# Designing a minibinder against a Psychrobacter mobilization protein

Our target is a mobilization protein from Psychrobacter, with this sequence: MPTIEQKIARKQDELNRLKTKQRKLDTAQKVVIGGMILSLAKNDPDRARQLLIDIDNNITRKTDLDRLESVIDDLTVTRSKGV

We start from this 94-residue minibinder: MSEEKRKKIVEVMLEAAGEAYEAGLPIPINSLVLAAAVAYAEVTGKPMPSEDRKELVKLYEEKYGDTSKLPKNEEIREKMIEEFKKRIKEVLAQ

Every structure and binding effect here is a computed prediction, and nothing has been measured.

## Around the target's Asp56

Let's begin with p.Leu34Thr, in the binder's second helix. Under this swap, the predicted interface becomes neither stronger nor weaker. Leu34 rests against the target's Leu52 and Asp56; threonine gives up Leu52 but adds a hydrogen bond to Asp56. Meanwhile, the binder's Asn30 changes backbone partners, and its Lys72 loses its polar contacts with Asp56. Gains and losses seem to cancel, and we keep leucine.

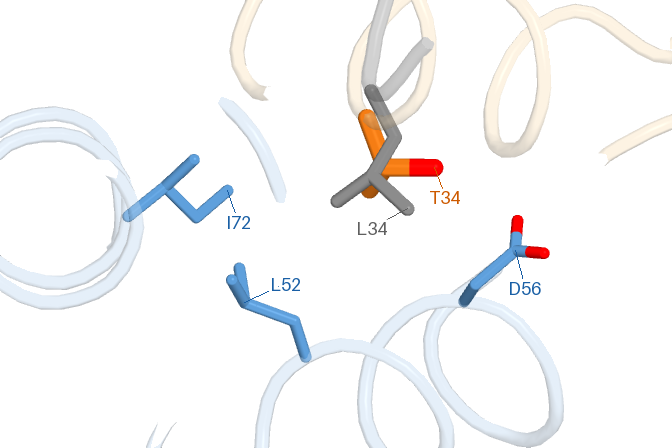
Here is p.Leu34Thr, with the old side chain in gray, the new one in orange, and the target's Leu52, Asp56 and Ile72 in blue. The close-ups each come from a single predicted structure, whose polar contacts are dashed; the text counts only contacts that most of the models share.

Engineered into the starting design, p.Ser31Trp loosens predicted binding. This serine, also in helix 2, hydrogen-bonds to the target's Asp56. Tryptophan leans on that residue and bonds to its backbone, while the binder's Asn30, Leu34 and Lys72 all change contacts. The large ring probably unsettles its neighbors, so serine stays.

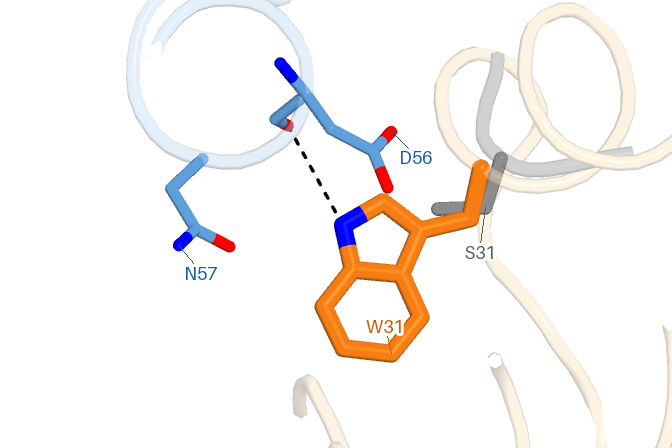
We see p.Ser31Trp beside the target's Asp56 and Asn57.

With p.Arg77Phe/p.Ile81Val installed in helix 4, the design is predicted to be a superior binder. Phenylalanine still lies against the target's Asp56, but forfeits arginine's salt bridge to it and a hydrogen bond to Asn57. Binder position 81 only grazes the target's Arg79 either way. The benefit may be indirect: the binder's Leu34 trades the target's Leu52 for Ile55 and Ile72, and the binder's Glu78 pairs with the target's Arg49. This step cannot separate the swaps, and we carry both forward.

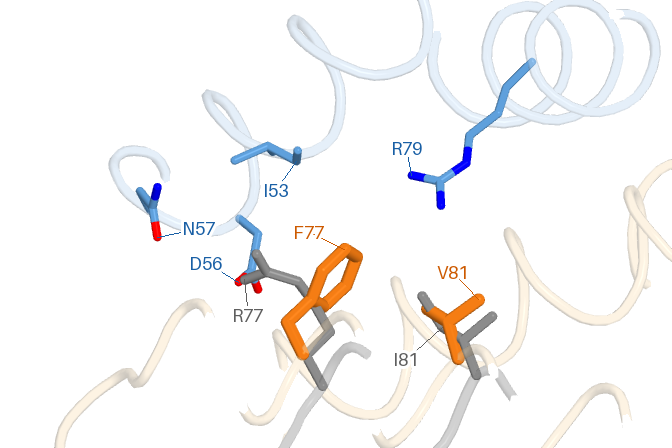
The pair p.Arg77Phe/p.Ile81Val appears with the target's Ile53, Asp56, Asn57 and Arg79.

For p.Leu34Lys/p.Glu74Lys, the computed verdict is far weaker binding than the best design so far. Leu34 sits against the target's Ile55, Asp56 and Ile72, while Glu74, in helix 4, has no steady partner. The variant cannot be placed reliably, so its contacts are unknown. Burying a charge beside two isoleucines is a plausible cause, though either swap could contribute. We drop both.

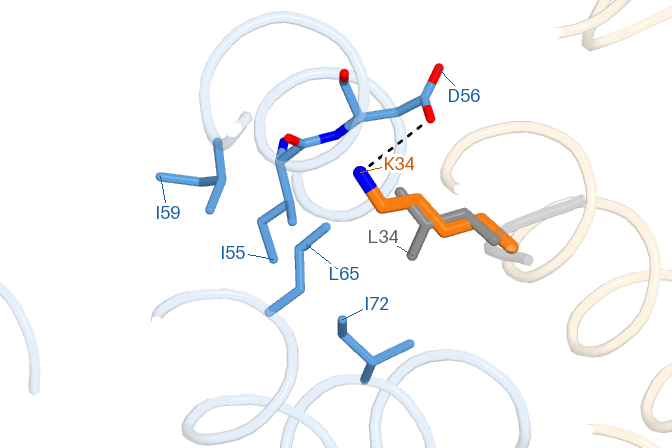
This view shows p.Leu34Lys among the target's Ile55, Asp56, Ile59, Leu65 and Ile72.

With p.Val38Gly/p.Lys72Asp introduced, predicted affinity falls steeply. Val38, in helix 2, lies against the target's Arg79, and the binder's loop residue Lys72 forms a salt bridge and a backbone hydrogen bond with the target's Asp56. Again there is no dependable model of the complex. Glycine could cost packing and helix stability, and aspartate could repel Asp56. Neither is kept.

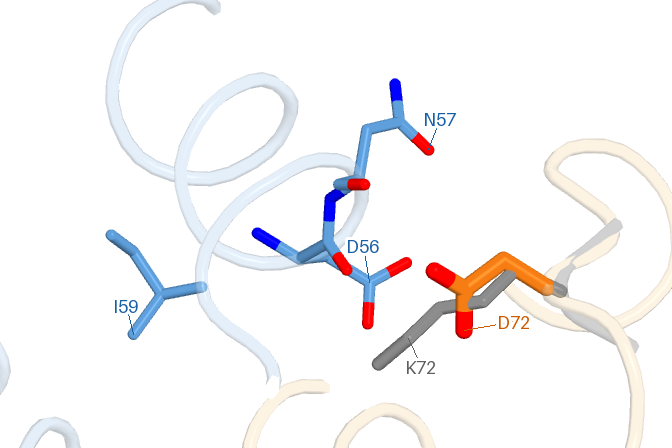
Here p.Lys72Asp is laid onto the earlier design's pose, near the target's Asp56, Asn57 and Ile59.

## The binder's second helix and its neighbors

Under p.Glu42His, the modelled interface becomes weaker. From helix 2, Glu42 forms a salt bridge with the target's Arg79 and touches Ser80 and Val83. Histidine merely brushes Ser80. Losing both the charge pair and the packing likely explains the decline, and glutamate stays.

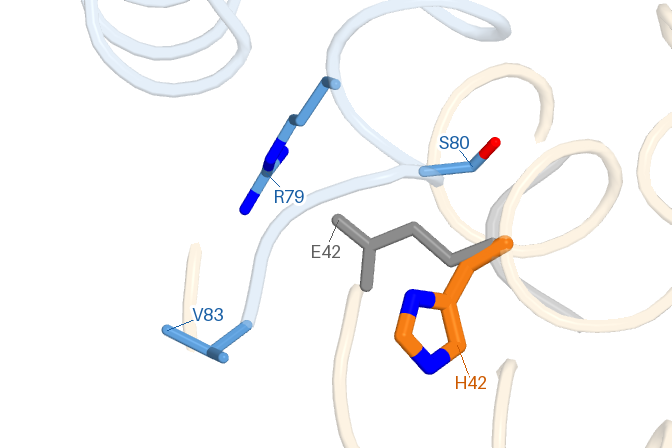
The swap p.Glu42His is drawn with the target's Arg79, Ser80 and Val83.

Built into the best design so far, p.Leu34Ala/p.Phe77Val greatly loosens predicted binding. Both original side chains lie against the target's Asp56, and leucine also reaches Ile55 and Ile72. Shrinking them together may leave that surface poorly covered, but no trustworthy arrangement emerges to check this. We set the pair aside.

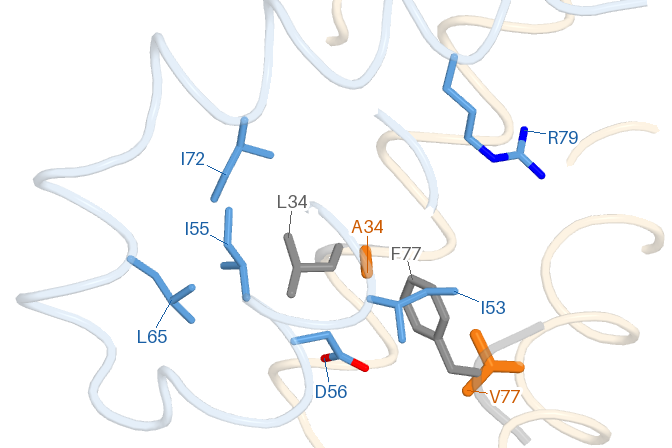
We see p.Leu34Ala/p.Phe77Val with target residues including Ile55, Asp56 and Ile72.

With p.Met13Ile/p.Glu15Lys installed in helix 1, the design comes out as a better predicted binder. Neither position has a steady contact with the target, before or after, so the contacts don't explain this. An effect on the binder's fold or overall charge is conceivable. Both swaps go forward.

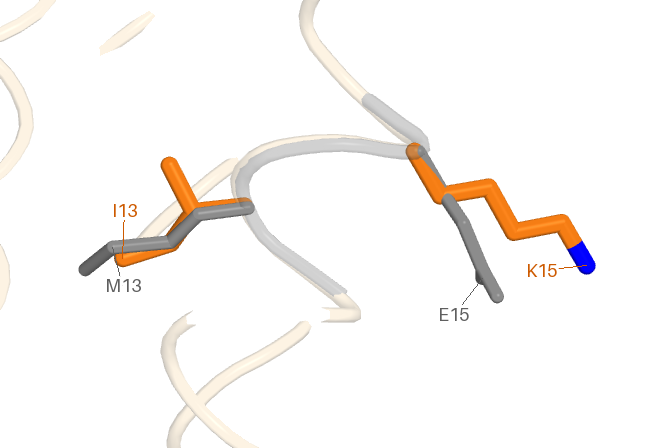
This is p.Met13Ile/p.Glu15Lys, with no target residue close enough to draw.

Back in helix 2, the prediction for p.Ala41Ser is weakened binding. Alanine fits against the target's Thr76; serine keeps that contact and adds a hydrogen bond to it. Why doesn't that help? A hydroxyl must shed water to enter an interface, and the new bond may not repay the cost. We keep alanine.

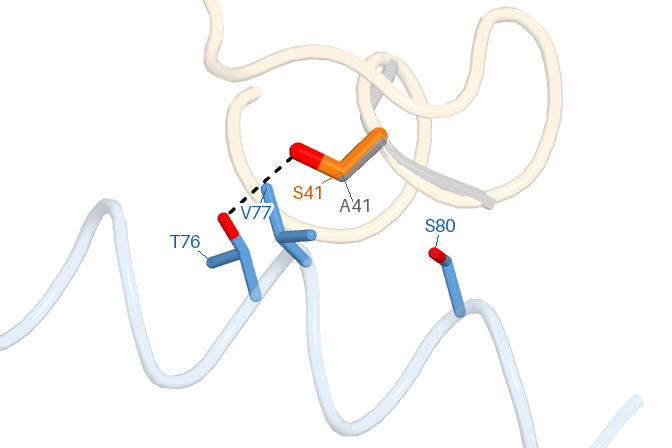
Here p.Ala41Ser faces the target's Thr76, Val77 and Ser80.

With p.Glu42Asp introduced, computed affinity falls. Aspartate preserves the salt bridge to the target's Arg79 but, one carbon shorter, no longer reaches Ser80 and Val83. The binder's Glu78 also loses a salt bridge to Arg79. Charge alone appears insufficient here, so we retain glutamate.

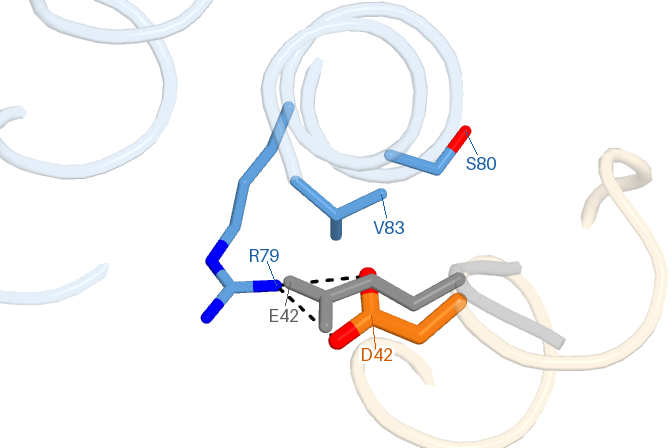
The swap p.Glu42Asp appears beside the target's Arg79, Ser80 and Val83.

## Facing the target's charged side chains

Under p.Glu42Asp/p.Phe77Arg, the predicted interface is weaker than in the best design so far. Aspartate brings the same contact losses as before, while arginine recovers its salt bridge to the target's Asp56. The binder's Leu34 slips from the target's Ile55 and Ile72 back to Leu52. The restored charge pair apparently cannot cover these losses, and we take neither swap.

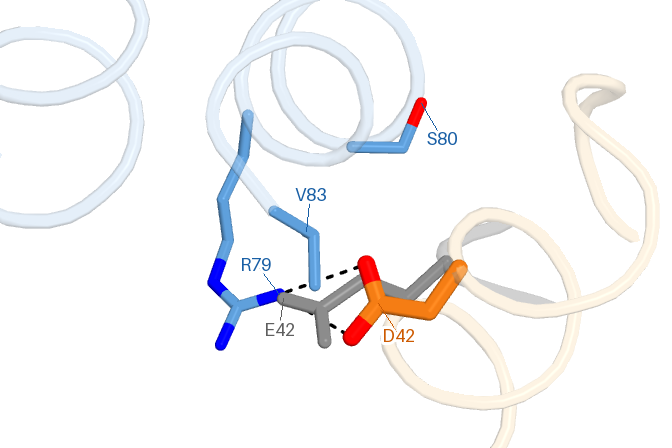
From this pair, p.Glu42Asp is shown with the target's Arg79, Ser80 and Val83.

Engineered into the best design so far, p.Glu42Asp/p.Arg53Lys roughly preserves predicted binding. In helix 3, lysine keeps arginine's salt bridges to the target's Glu69 and Asp73, though not its packing against Glu69. On the binder, Asp42 again holds only its salt bridge, Glu78 lets go of the target's Arg79, and Leu34 leaves both target isoleucines. Since aspartate alone is unfavorable, lysine may be compensating. With no net gain, our design stays as it is.

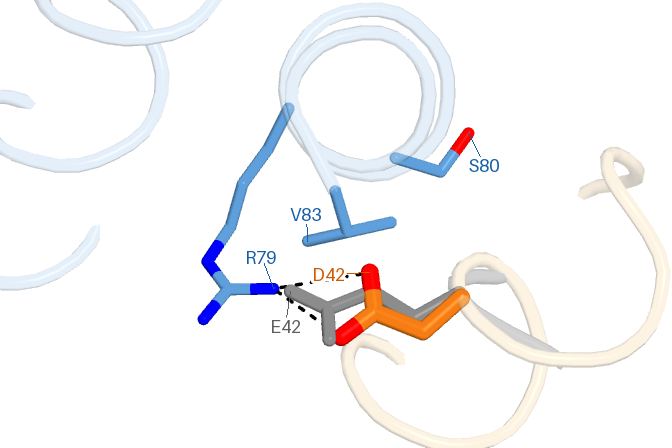
This step's p.Glu42Asp is drawn near the target's Arg79, Ser80 and Val83.

With p.Phe77Arg installed alone, we get a far inferior predicted binder. Arginine adds its salt bridge to the target's Asp56, and the binder's Leu34 again exchanges Ile55 and Ile72 for Leu52 on the target. The binder's Val81 is unchanged, so this step isolates the value of phenylalanine, which perhaps seats the helices more favorably. The contacts don't tell us why this reversal costs more alone than alongside p.Glu42Asp. Phenylalanine stays.

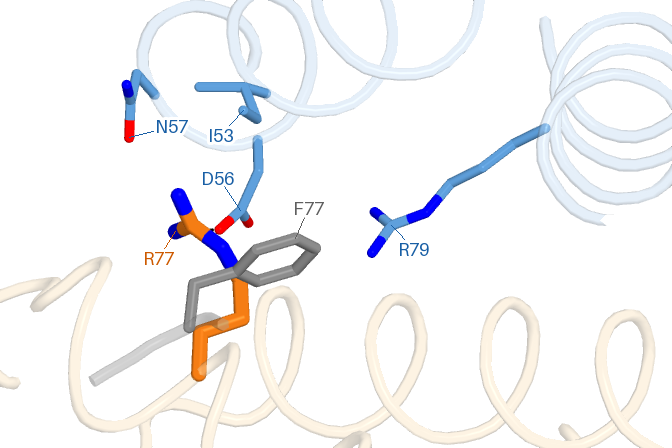
We see p.Phe77Arg with the target's Ile53, Asp56, Asn57 and Arg79.

For p.Ser31Tyr/p.Ser50Lys, the computed call is much weaker binding. Ser31 hydrogen-bonds to the target's Asp56, and the binder's Ser50, in helix 3, to the target's Glu69. The variant has no reliable placement. Lysine might seem suited to a glutamate, but both replacements may be too large for these spots. That would echo tryptophan at position 31, though we can't apportion the loss. Both serines stay.

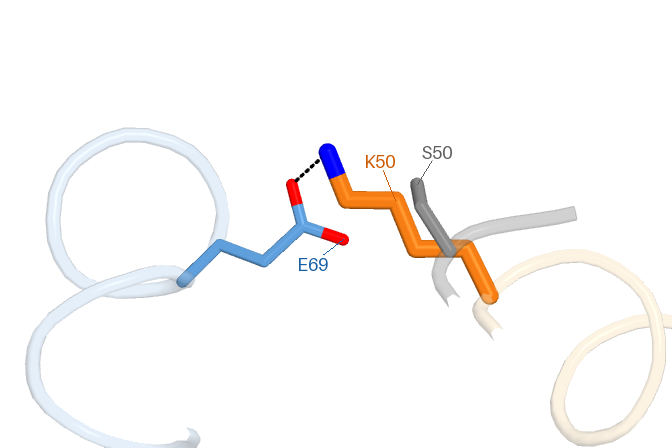
Here is p.Ser50Lys next to the target's Glu69.

## Across the binder's contact face

With p.Asn30Phe/p.Ala37Tyr introduced into helix 2, predicted affinity drops sharply. Asn30 hydrogen-bonds to the backbone of the target's Thr60 and touches Leu65; phenylalanine contacts Thr60, Lys62 and Leu65 but cannot make that bond. Where alanine hardly reaches the target's Thr76, tyrosine meets Ile72 and hydrogen-bonds to Glu69. The binder's Arg53 then loses its packing against that glutamate and its salt bridge to the target's Asp73. The rings may displace better interactions than they create, and we discard both.

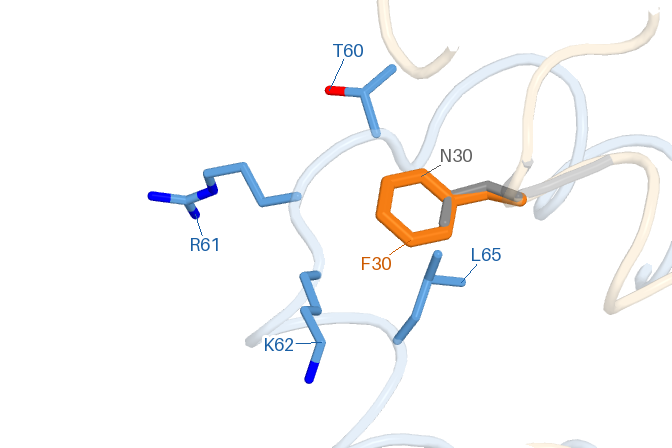
This view shows p.Asn30Phe with the target's Thr60, Arg61, Lys62 and Leu65.

Under p.Arg53Lys alone, the modelled interface becomes stronger. Lysine retains the salt bridges to the target's Glu69 and Asp73 without arginine's packing against Glu69, and the binder's Leu34 loses touch with the target's Ile55. No new contact accounts for the gain; perhaps a more compact charged tip fits better between the acids. We carry it forward.

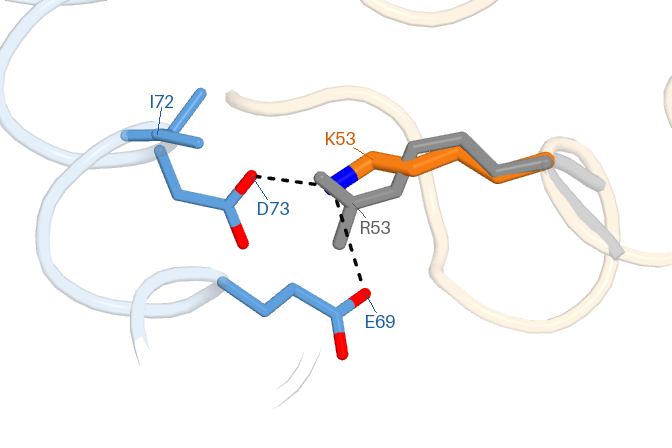
The swap p.Arg53Lys appears with the target's Glu69, Ile72 and Asp73.

Built into that design, p.Phe77His loosens predicted binding. Phenylalanine rests against the target's Asp56, whereas histidine only skims Asp56 and Arg79. A smaller, more polar ring seems to fill this space less well, so we keep phenylalanine.

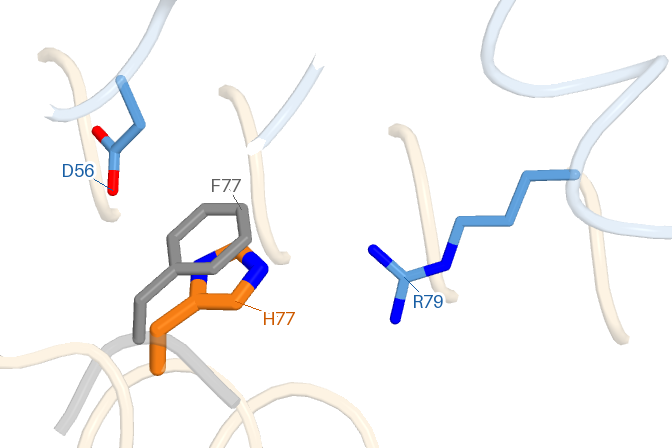
Here p.Phe77His sits near the target's Asp56 and Arg79.

## The whole interface

The best design overall carries p.Met13Ile/p.Glu15Lys/p.Arg53Lys/p.Arg77Phe/p.Ile81Val. It is predicted to bind far better than the start, and its interface is modelled with confidence.

Here is its sequence: MSEEKRKKIVEVILKAAGEAYEAGLPIPINSLVLAAAVAYAEVTGKPMPSEDKKELVKLYEEKYGDTSKLPKNEEIFEKMVEEFKKRIKEVLAQ

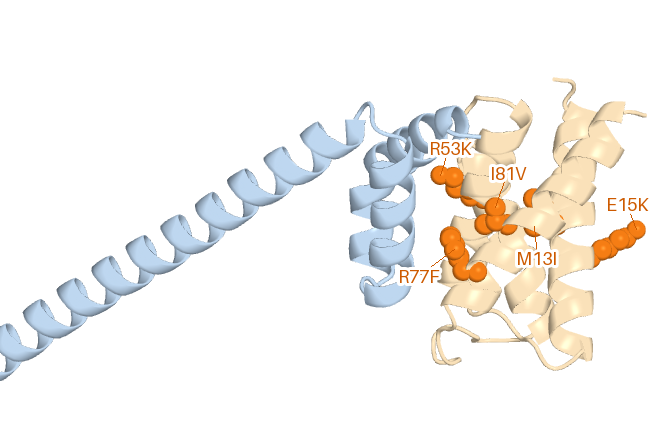
The whole final complex shows the target in pale blue, the binder in pale orange, and the side chains that differ from the start as orange spheres.

So what does this target want? Around its Asp56, the predictions favor hydrophobic packing ringed by polar contacts. At binder position 77, phenylalanine beats histidine and even a salt-bridging arginine. The binder's Leu34 covers the target's Asp56 and Ile72, although threonine is tolerated there in the starting design. Beside these, the binder keeps a small hydrogen-bonding Ser31, a positive Lys72, and Asn30 to hold the target's backbone.

Along the target's helix from Glu69 to Ser80, the predictions favor complementary charges of the right size. On the binder, that means lysine over arginine at 53, and glutamate over aspartate or histidine at 42. They also favor a small, nonpolar Ala41, with the binder's Val38, Pro47, Ser50 and Glu78 supplying further contacts.

They disfavor bulk at binder position 31 and, judging only from paired swaps, rings at 30 and 37, a charge at 34, shrunken side chains at 34 and 38, and an acid at 72. Above all, they favor side chains that fit their surroundings, and an extra hydrogen bond or salt bridge does not by itself improve predicted binding.